The site on this rhodanese-like domain-containing protein from Verrucomicrobiales posed a problem of mixed chemistry. It combined a greasy N-terminal helix, a loop in which hydrophobic side chains sat beside acidic ones, and an arginine-bearing segment, so a binder had to cover nonpolar surface while accommodating charges of both signs. All structures and effects described here came from a structural model and, though plausible, were not verified by experiment.

Target sequence: MKIIALLLSPLLVTLPVKAEPGKTKTGAIVHLNAREAAQLLIDKDEKKRPLIIDIRTSAEFREGHLEGARQIDFLEDDFSAKIRKLDRTRAYLIHCRSGGRSSHSLALWKKLGFKKVYHLDGGILAWEKARQPVIISKPR

Starting sequence of the 80-residue minibinder: DLLFRRVLKGFFGIAEEVRKRLERKKGGNYTLEDVRKEVEKDPELQEKLKKQWKKVLGPDANESIEELIEILVQLVDIMF

This is the structural model for those sequences.
Amino acid sequence: MKIIALLLSPLLVTLPVKAEPGKTKTGAIVHLNAREAAQLLIDKDEKKRPLIIDIRTSAEFREGHLEGARQIDFLEDDFSAKIRKLDRTRAYLIHCRSGGRSSHSLALWKKLGFKKVYHLDGGILAWEKARQPVIISKPR
Amino acid sequence: DLLFRRVLKGFFGIAEEVRKRLERKKGGNYTLEDVRKEVEKDPELQEKLKKQWKKVLGPDANESIEELIEILVQLVDIMF
Repeated sequence: MKIIALLLSPLLVTLPVKAEPGKTKTGAIVHLNAREAAQLLIDKDEKKRPLIIDIRTSAEFREGHLEGARQIDFLEDDFSAKIRKLDRTRAYLIHCRSGGRSSHSLALWKKLGFKKVYHLDGGILAWEKARQPVIISKPR
Repeated sequence: DLLFRRVLKGFFGIAEEVRKRLERKKGGNYTLEDVRKEVEKDPELQEKLKKQWKKVLGPDANESIEELIEILVQLVDIMF
């Protein structure tokens, strides 16, 4: 079985979905550091403010999350279906804990033709390191 | 794609347990080598990895523990 070689190769960090020729525009992904993301979220022009999608697990979300974030778990089978239901004309800021899961999700956002997707590089860890605020939902 | 996420989902609990142990011991400054050593010294974690791998890949999955540890180390890097 060559599954291990596939998982341990550079392909583990590459997106499995290849961009197909089609009607979907490319280049909608914008990478932001924590400071840039924080500034965008408080922009005076409300139309520039993205909706926050936290793709971590529910347990991670309950331990602390960005104010206003909606949680959609990357590891659950219904992840792709939930992303497909989002309004593609809106801007989104997506993140996970460290950026790994959210980076792997980018192929789906591109394939579905989202107008603008901001990626928070370094995830909520970078956000906290930059001393940005986190809302704590615990205890239940 | 699906296999990748299934492996991530299947190992997430074990990876999180290792991360939490290392954060207690070393704070946020642990390395991926620390992750490897933590699993290599703990037979109970190794048995959990073997069991979980068979749940993800099926009962005929027989990759070595060294291979499974490397997968876990890579997943910790991606996840945390």

In the starting model, binder helix 1 ran past target F74, L75 and E76 toward R97. Helices 3 and 4 met the target's N-terminal helix, and the binder's C-terminus lay against target R97, G100, R101 and H104. All mutations were in the binder, and each variant was compared with its parent, the best design up to that point.

R5->A was predicted to bind worse. In helix 1 of the parent, R5 lay against target F74 and hydrogen-bonded to the backbone of F74 and E76. Alanine has neither the reach nor the donor groups for this, which probably explained the loss, although the variant could not be placed reliably on the target.

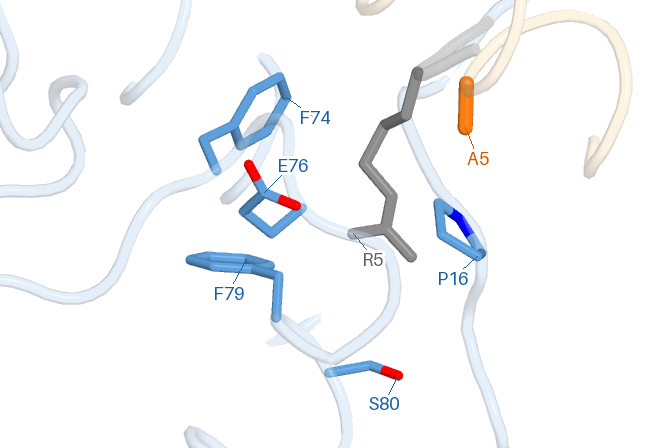
R5->A is shown with target F74, E76 and S80, with the old side chain in gray, the new one in orange and target residues in blue. Only one of the repeated predictions is pictured each time, with dashes for its possible hydrogen bonds; the text follows the consensus of the predictions, so the two can differ.

The predicted effect of E23->L + E63->L + E67->Q + I78->T was negative. Binder E23 had formed a salt bridge with target R97, E63 and E67 had rested on target I4, and I78 had covered target G100 and H104. The model found no dependable binding arrangement. Removing the charge at 23 or making 78 more polar could each have contributed, but their effects could not be separated.

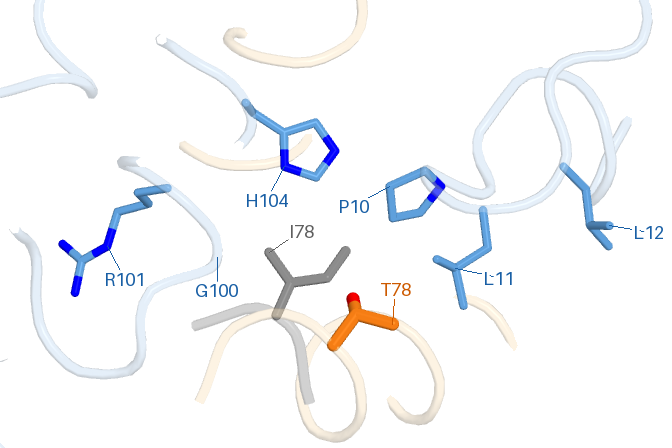
I78->T is shown with target G100, R101 and H104.

M79->L, at the end of helix 4, gave a predicted gain and became the parent. Methionine had contacted target L75 and R101, whereas leucine lay against R101 and added a backbone hydrogen bond to it. The shorter, less flexible side chain may have seated the helix end more favorably against the arginine.

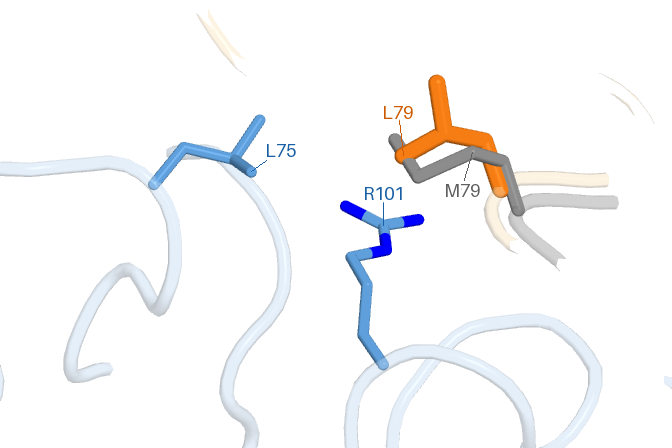
M79->L is shown with target L75 and R101.

F4->V + R5->L + F12->H + L57->N was predicted to be severely damaging. Binder F4 had contacted target H104, R5 had contacted F74, and F12 had spanned T57 and L75, while binder L57 had no persistent partner. No trustworthy complex emerged. Altering so much of helix 1's contact face, including the arginine already found to be sensitive, was a plausible cause, but no single mutation could be blamed.

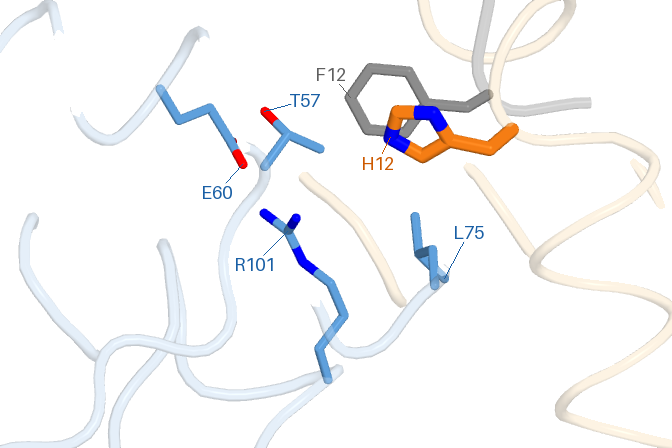
F12->H is shown with target T57, E60, L75 and R101.

F80->L was expected to enhance affinity greatly and was carried forward. The terminal phenylalanine had leaned on target R97 and hydrogen-bonded to it through its backbone, and with leucine the backbone bonded to both R97 and S98. Binder L79 lost its side-chain contact with target R101, but F12 gained one. At the start of helix 1, L2 now met target D77 and R6 formed a salt bridge with it. Removing the bulky ring may have let the whole binder settle differently.

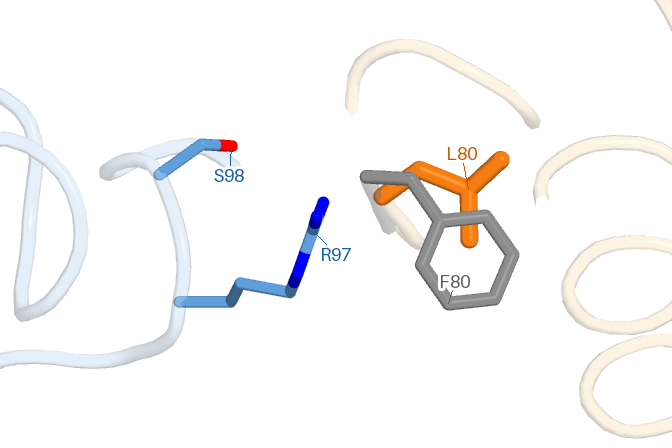
F80->L is shown with target R97 and S98.

A predicted loss followed K9->Q in helix 1. Lysine had laid its aliphatic stem on target L75 and paired its charge with E76. Glutamine managed only a hydrogen bond to E76, apparently an inadequate substitute for the combination of ion pairing and nonpolar contact.

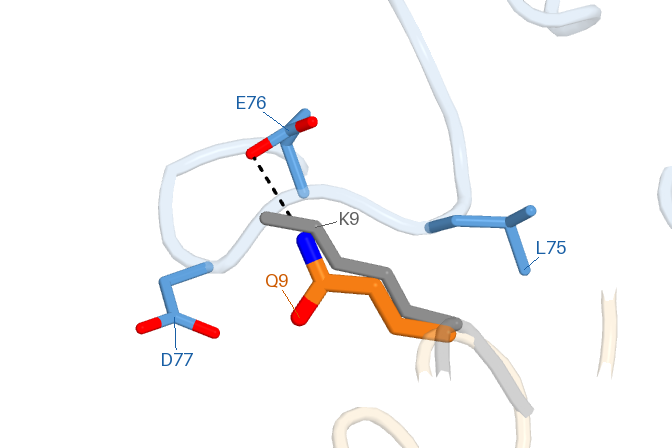
K9->Q is shown with target L75, E76 and D77.

Q74->V, in helix 4, was predicted to bind worse. Glutamine had made no consistent target contact in this parent, whereas valine reached target L8. Binder L8 also gained contact with target F74, while F12 left target R101. These changes did not clearly explain the outcome, though valine's poorer helix propensity may have played a part.

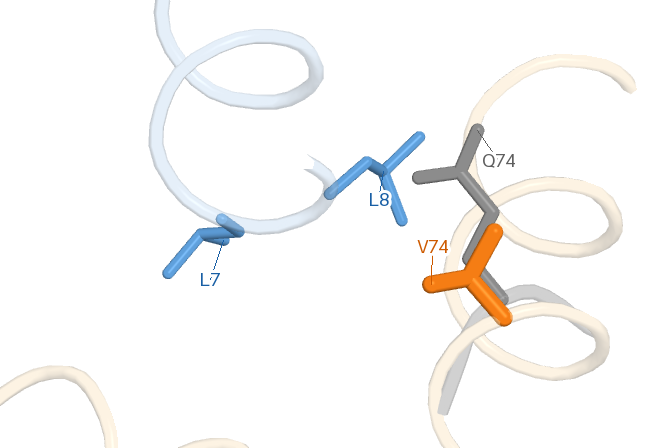
Q74->V is shown with target L7 and L8.

I71->V + L75->A was predicted to be advantageous and became the parent. Within helix 4, valine kept the contact that isoleucine had made with target I4, and position 75 engaged the target neither before nor after. Binder L3, W53 and I78 gained contacts with target I3, I4 and G100, respectively. Binder F12 lost target R101, R19 lost its packing on R97, and L80 lost its bond to S98. Smaller side chains may have allowed a closer fit to the target's N-terminal helix, though neither mutation was tested alone.

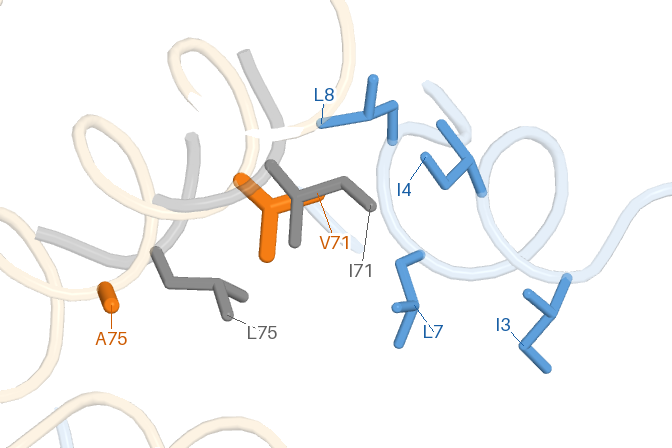
I71->V + L75->A is shown with target I3, I4, L7 and L8.

F12->Y + N62->D + L72->F + Q74->M was predicted to bind better, and all of its mutations were retained. Tyrosine preserved the ring's contacts with target T57 and L75 and added a hydrogen bond to E60. Methionine lay on target L8, as glutamine had in this parent, while positions 62 and 72 remained without stable partners. Binder L80 regained its bond to target S98, and binder E16 no longer sat close to the like-charged target E60. A hydroxyl at the acidic edge of a nonpolar patch made chemical sense, but the gain could be credited only to the set.

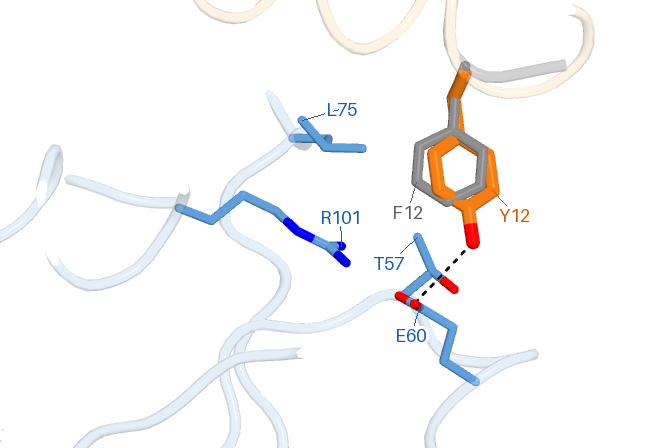
F12->Y is shown with target T57, E60, L75 and R101.

F4->Y, in helix 1, was expected to reduce affinity. Phenylalanine had contacted both target L7 and H104, and tyrosine kept only H104. The added hydroxyl found no hydrogen-bond partner on the target and may have displaced the ring from the leucine.

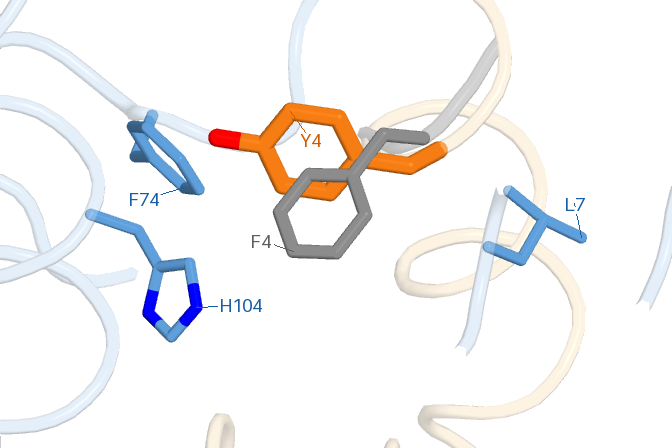
F4->Y is shown with target L7, F74 and H104.

R6->K + L80->Q produced a large predicted loss. Lysine did not maintain the arginine's salt bridge with target D77. At the C-terminus, contacts with target R97 and S98 gave way to main-chain hydrogen bonds with G100 and R101. Binder R5 exchanged its bonds to the backbone of target F74 and E76 for one to S80, I78 lost its packing on R101, and R19 came to rest on R97. The binder appeared to have shifted at both ends, and either mutation could have been responsible.

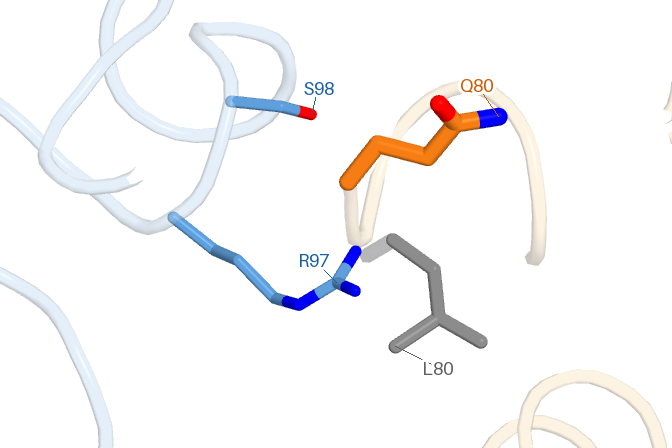
L80->Q is shown with target R97 and S98.

I78->V was predicted to be tolerated, with essentially no change, and was not adopted. Like isoleucine, valine contacted target R101 and H104 and kept the main-chain hydrogen bond to R101, and it also touched G100. The extra carbon of isoleucine therefore seemed dispensable here.

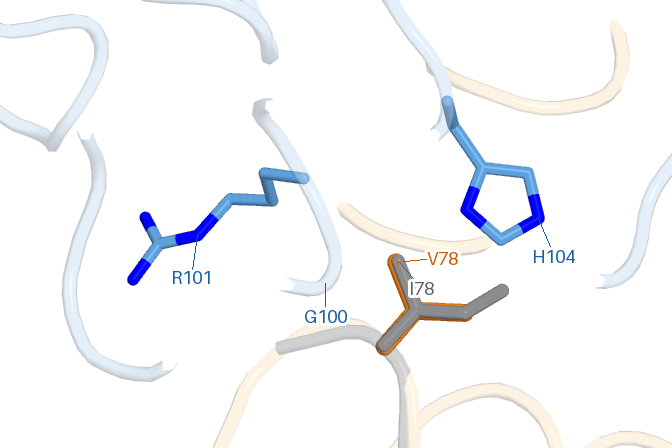
I78->V is shown with target G100, R101 and H104.

For L57->F + E67->A + I78->V + L79->A, the predicted effect was strongly negative. Binder position 57 still contacted target I3. A67 stayed on target I4 but lost the salt bridge to K2, and V78 no longer packed on R101. A79 kept its backbone bond to target R101 but gave up side-chain contact with L75 and R101. Binder L80 also lost its packing on R97, and new contacts from binder L3 to target L6 and from R5 to S80 did not compensate. Since I78->V alone had been neutral, the other mutations or their combination probably caused the damage.

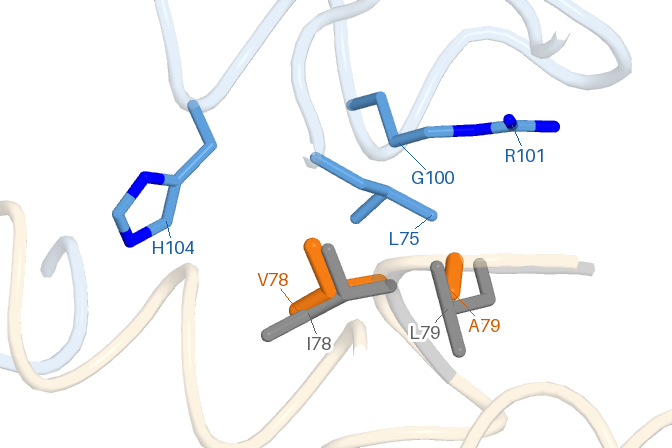
I78->V + L79->A is shown with target L75, G100, R101 and H104.

E70->N, in helix 4, left predicted binding about the same, and the parent was kept. Both side chains only grazed target L8, consistent with a peripheral position. Binder R5 gained a hydrogen bond to target S80 and L80 lost its packing on R97, with no evident net consequence.

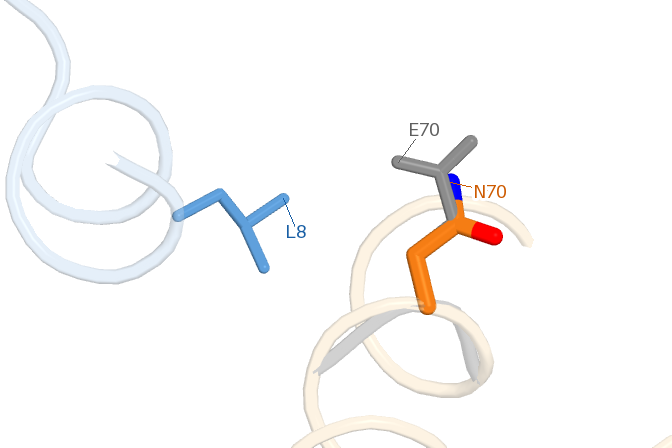
E70->N is shown with target L8.

K9->L was predicted to be damaging. Leucine retained contact with target L75 but could not form the salt bridge with E76, and binder Y12 lost its own contact with L75. Together with K9->Q, this suggested that neither a neutral polar group nor a purely hydrophobic one could replace the positive charge.

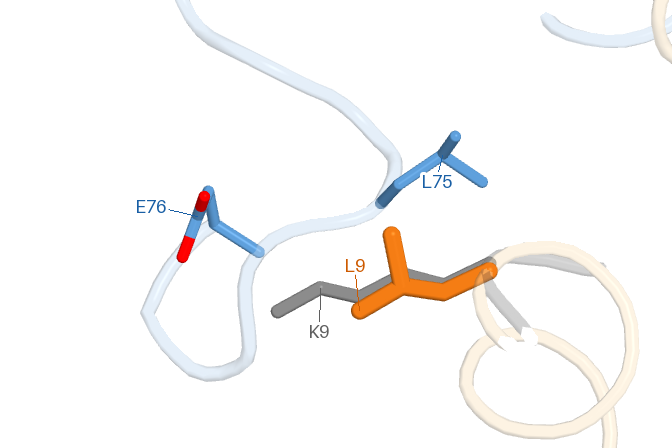
K9->L is shown with target L75 and E76.

L2->Y, near the start of helix 1, was expected to reduce affinity. Leucine had rested against target D77, which tyrosine scarcely reached, and the salt bridge between binder R6 and D77 disappeared. The larger ring may have disturbed the local fit that supported this ion pair.

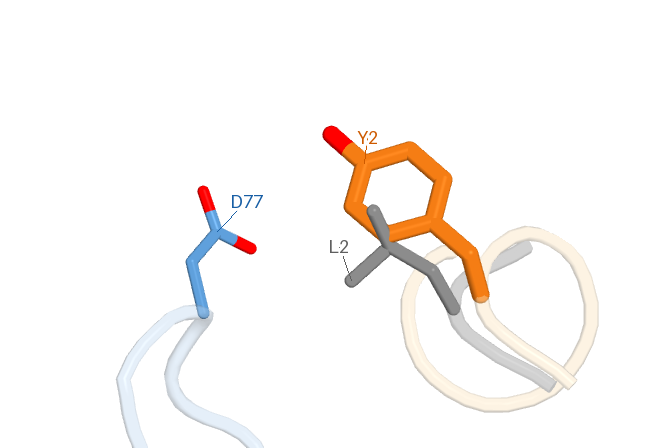
L2->Y is shown with target D77.

The best design overall carried F12->Y + N62->D + I71->V + L72->F + Q74->M + L75->A + M79->L + F80->L. It was predicted to bind far better than the starting design, and its interface was modelled with confidence.

Final sequence: DLLFRRVLKGFYGIAEEVRKRLERKKGGNYTLEDVRKEVEKDPELQEKLKKQWKKVLGPDADESIEELIEVFVMAVDILL

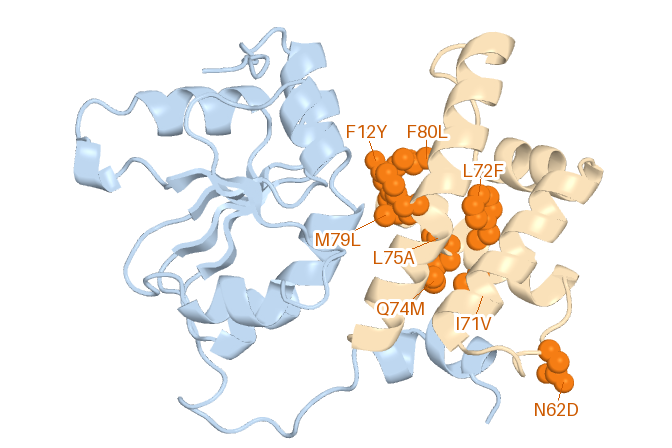
The final complex is shown with the target in pale blue, the binder in pale orange and the side chains that differ from the start as orange spheres.

The predictions favored a binder that met the target's F74–D77 loop with long, positively charged side chains: R5 for the backbone, K9 for L75 and E76, and R6 for D77, with L2 alongside. They favored phenylalanine at binder position 4, between target L7 and H104, and were compatible with tyrosine at 12, reaching target E60. Binder L3, V7, W53, L57, V71 and M74 covered the target's N-terminal helix, while E67 and E23 paired with target K2 and R97, although these residues were not individually shown to be optimal. Against target R97–H104, the predictions preferred an aliphatic C-terminus with its backbone free to hydrogen-bond, with isoleucine or valine at 78 and leucine at 79 and 80. They disfavored alanine at 5, neutral replacements at 9, tyrosine at 2 or 4, valine at 74 and a return to phenylalanine at 80. Less certainly, because these changes were made only in combination, they argued against lysine at 6, a polar side chain at 78 or 80, and alanine at 67 or 79.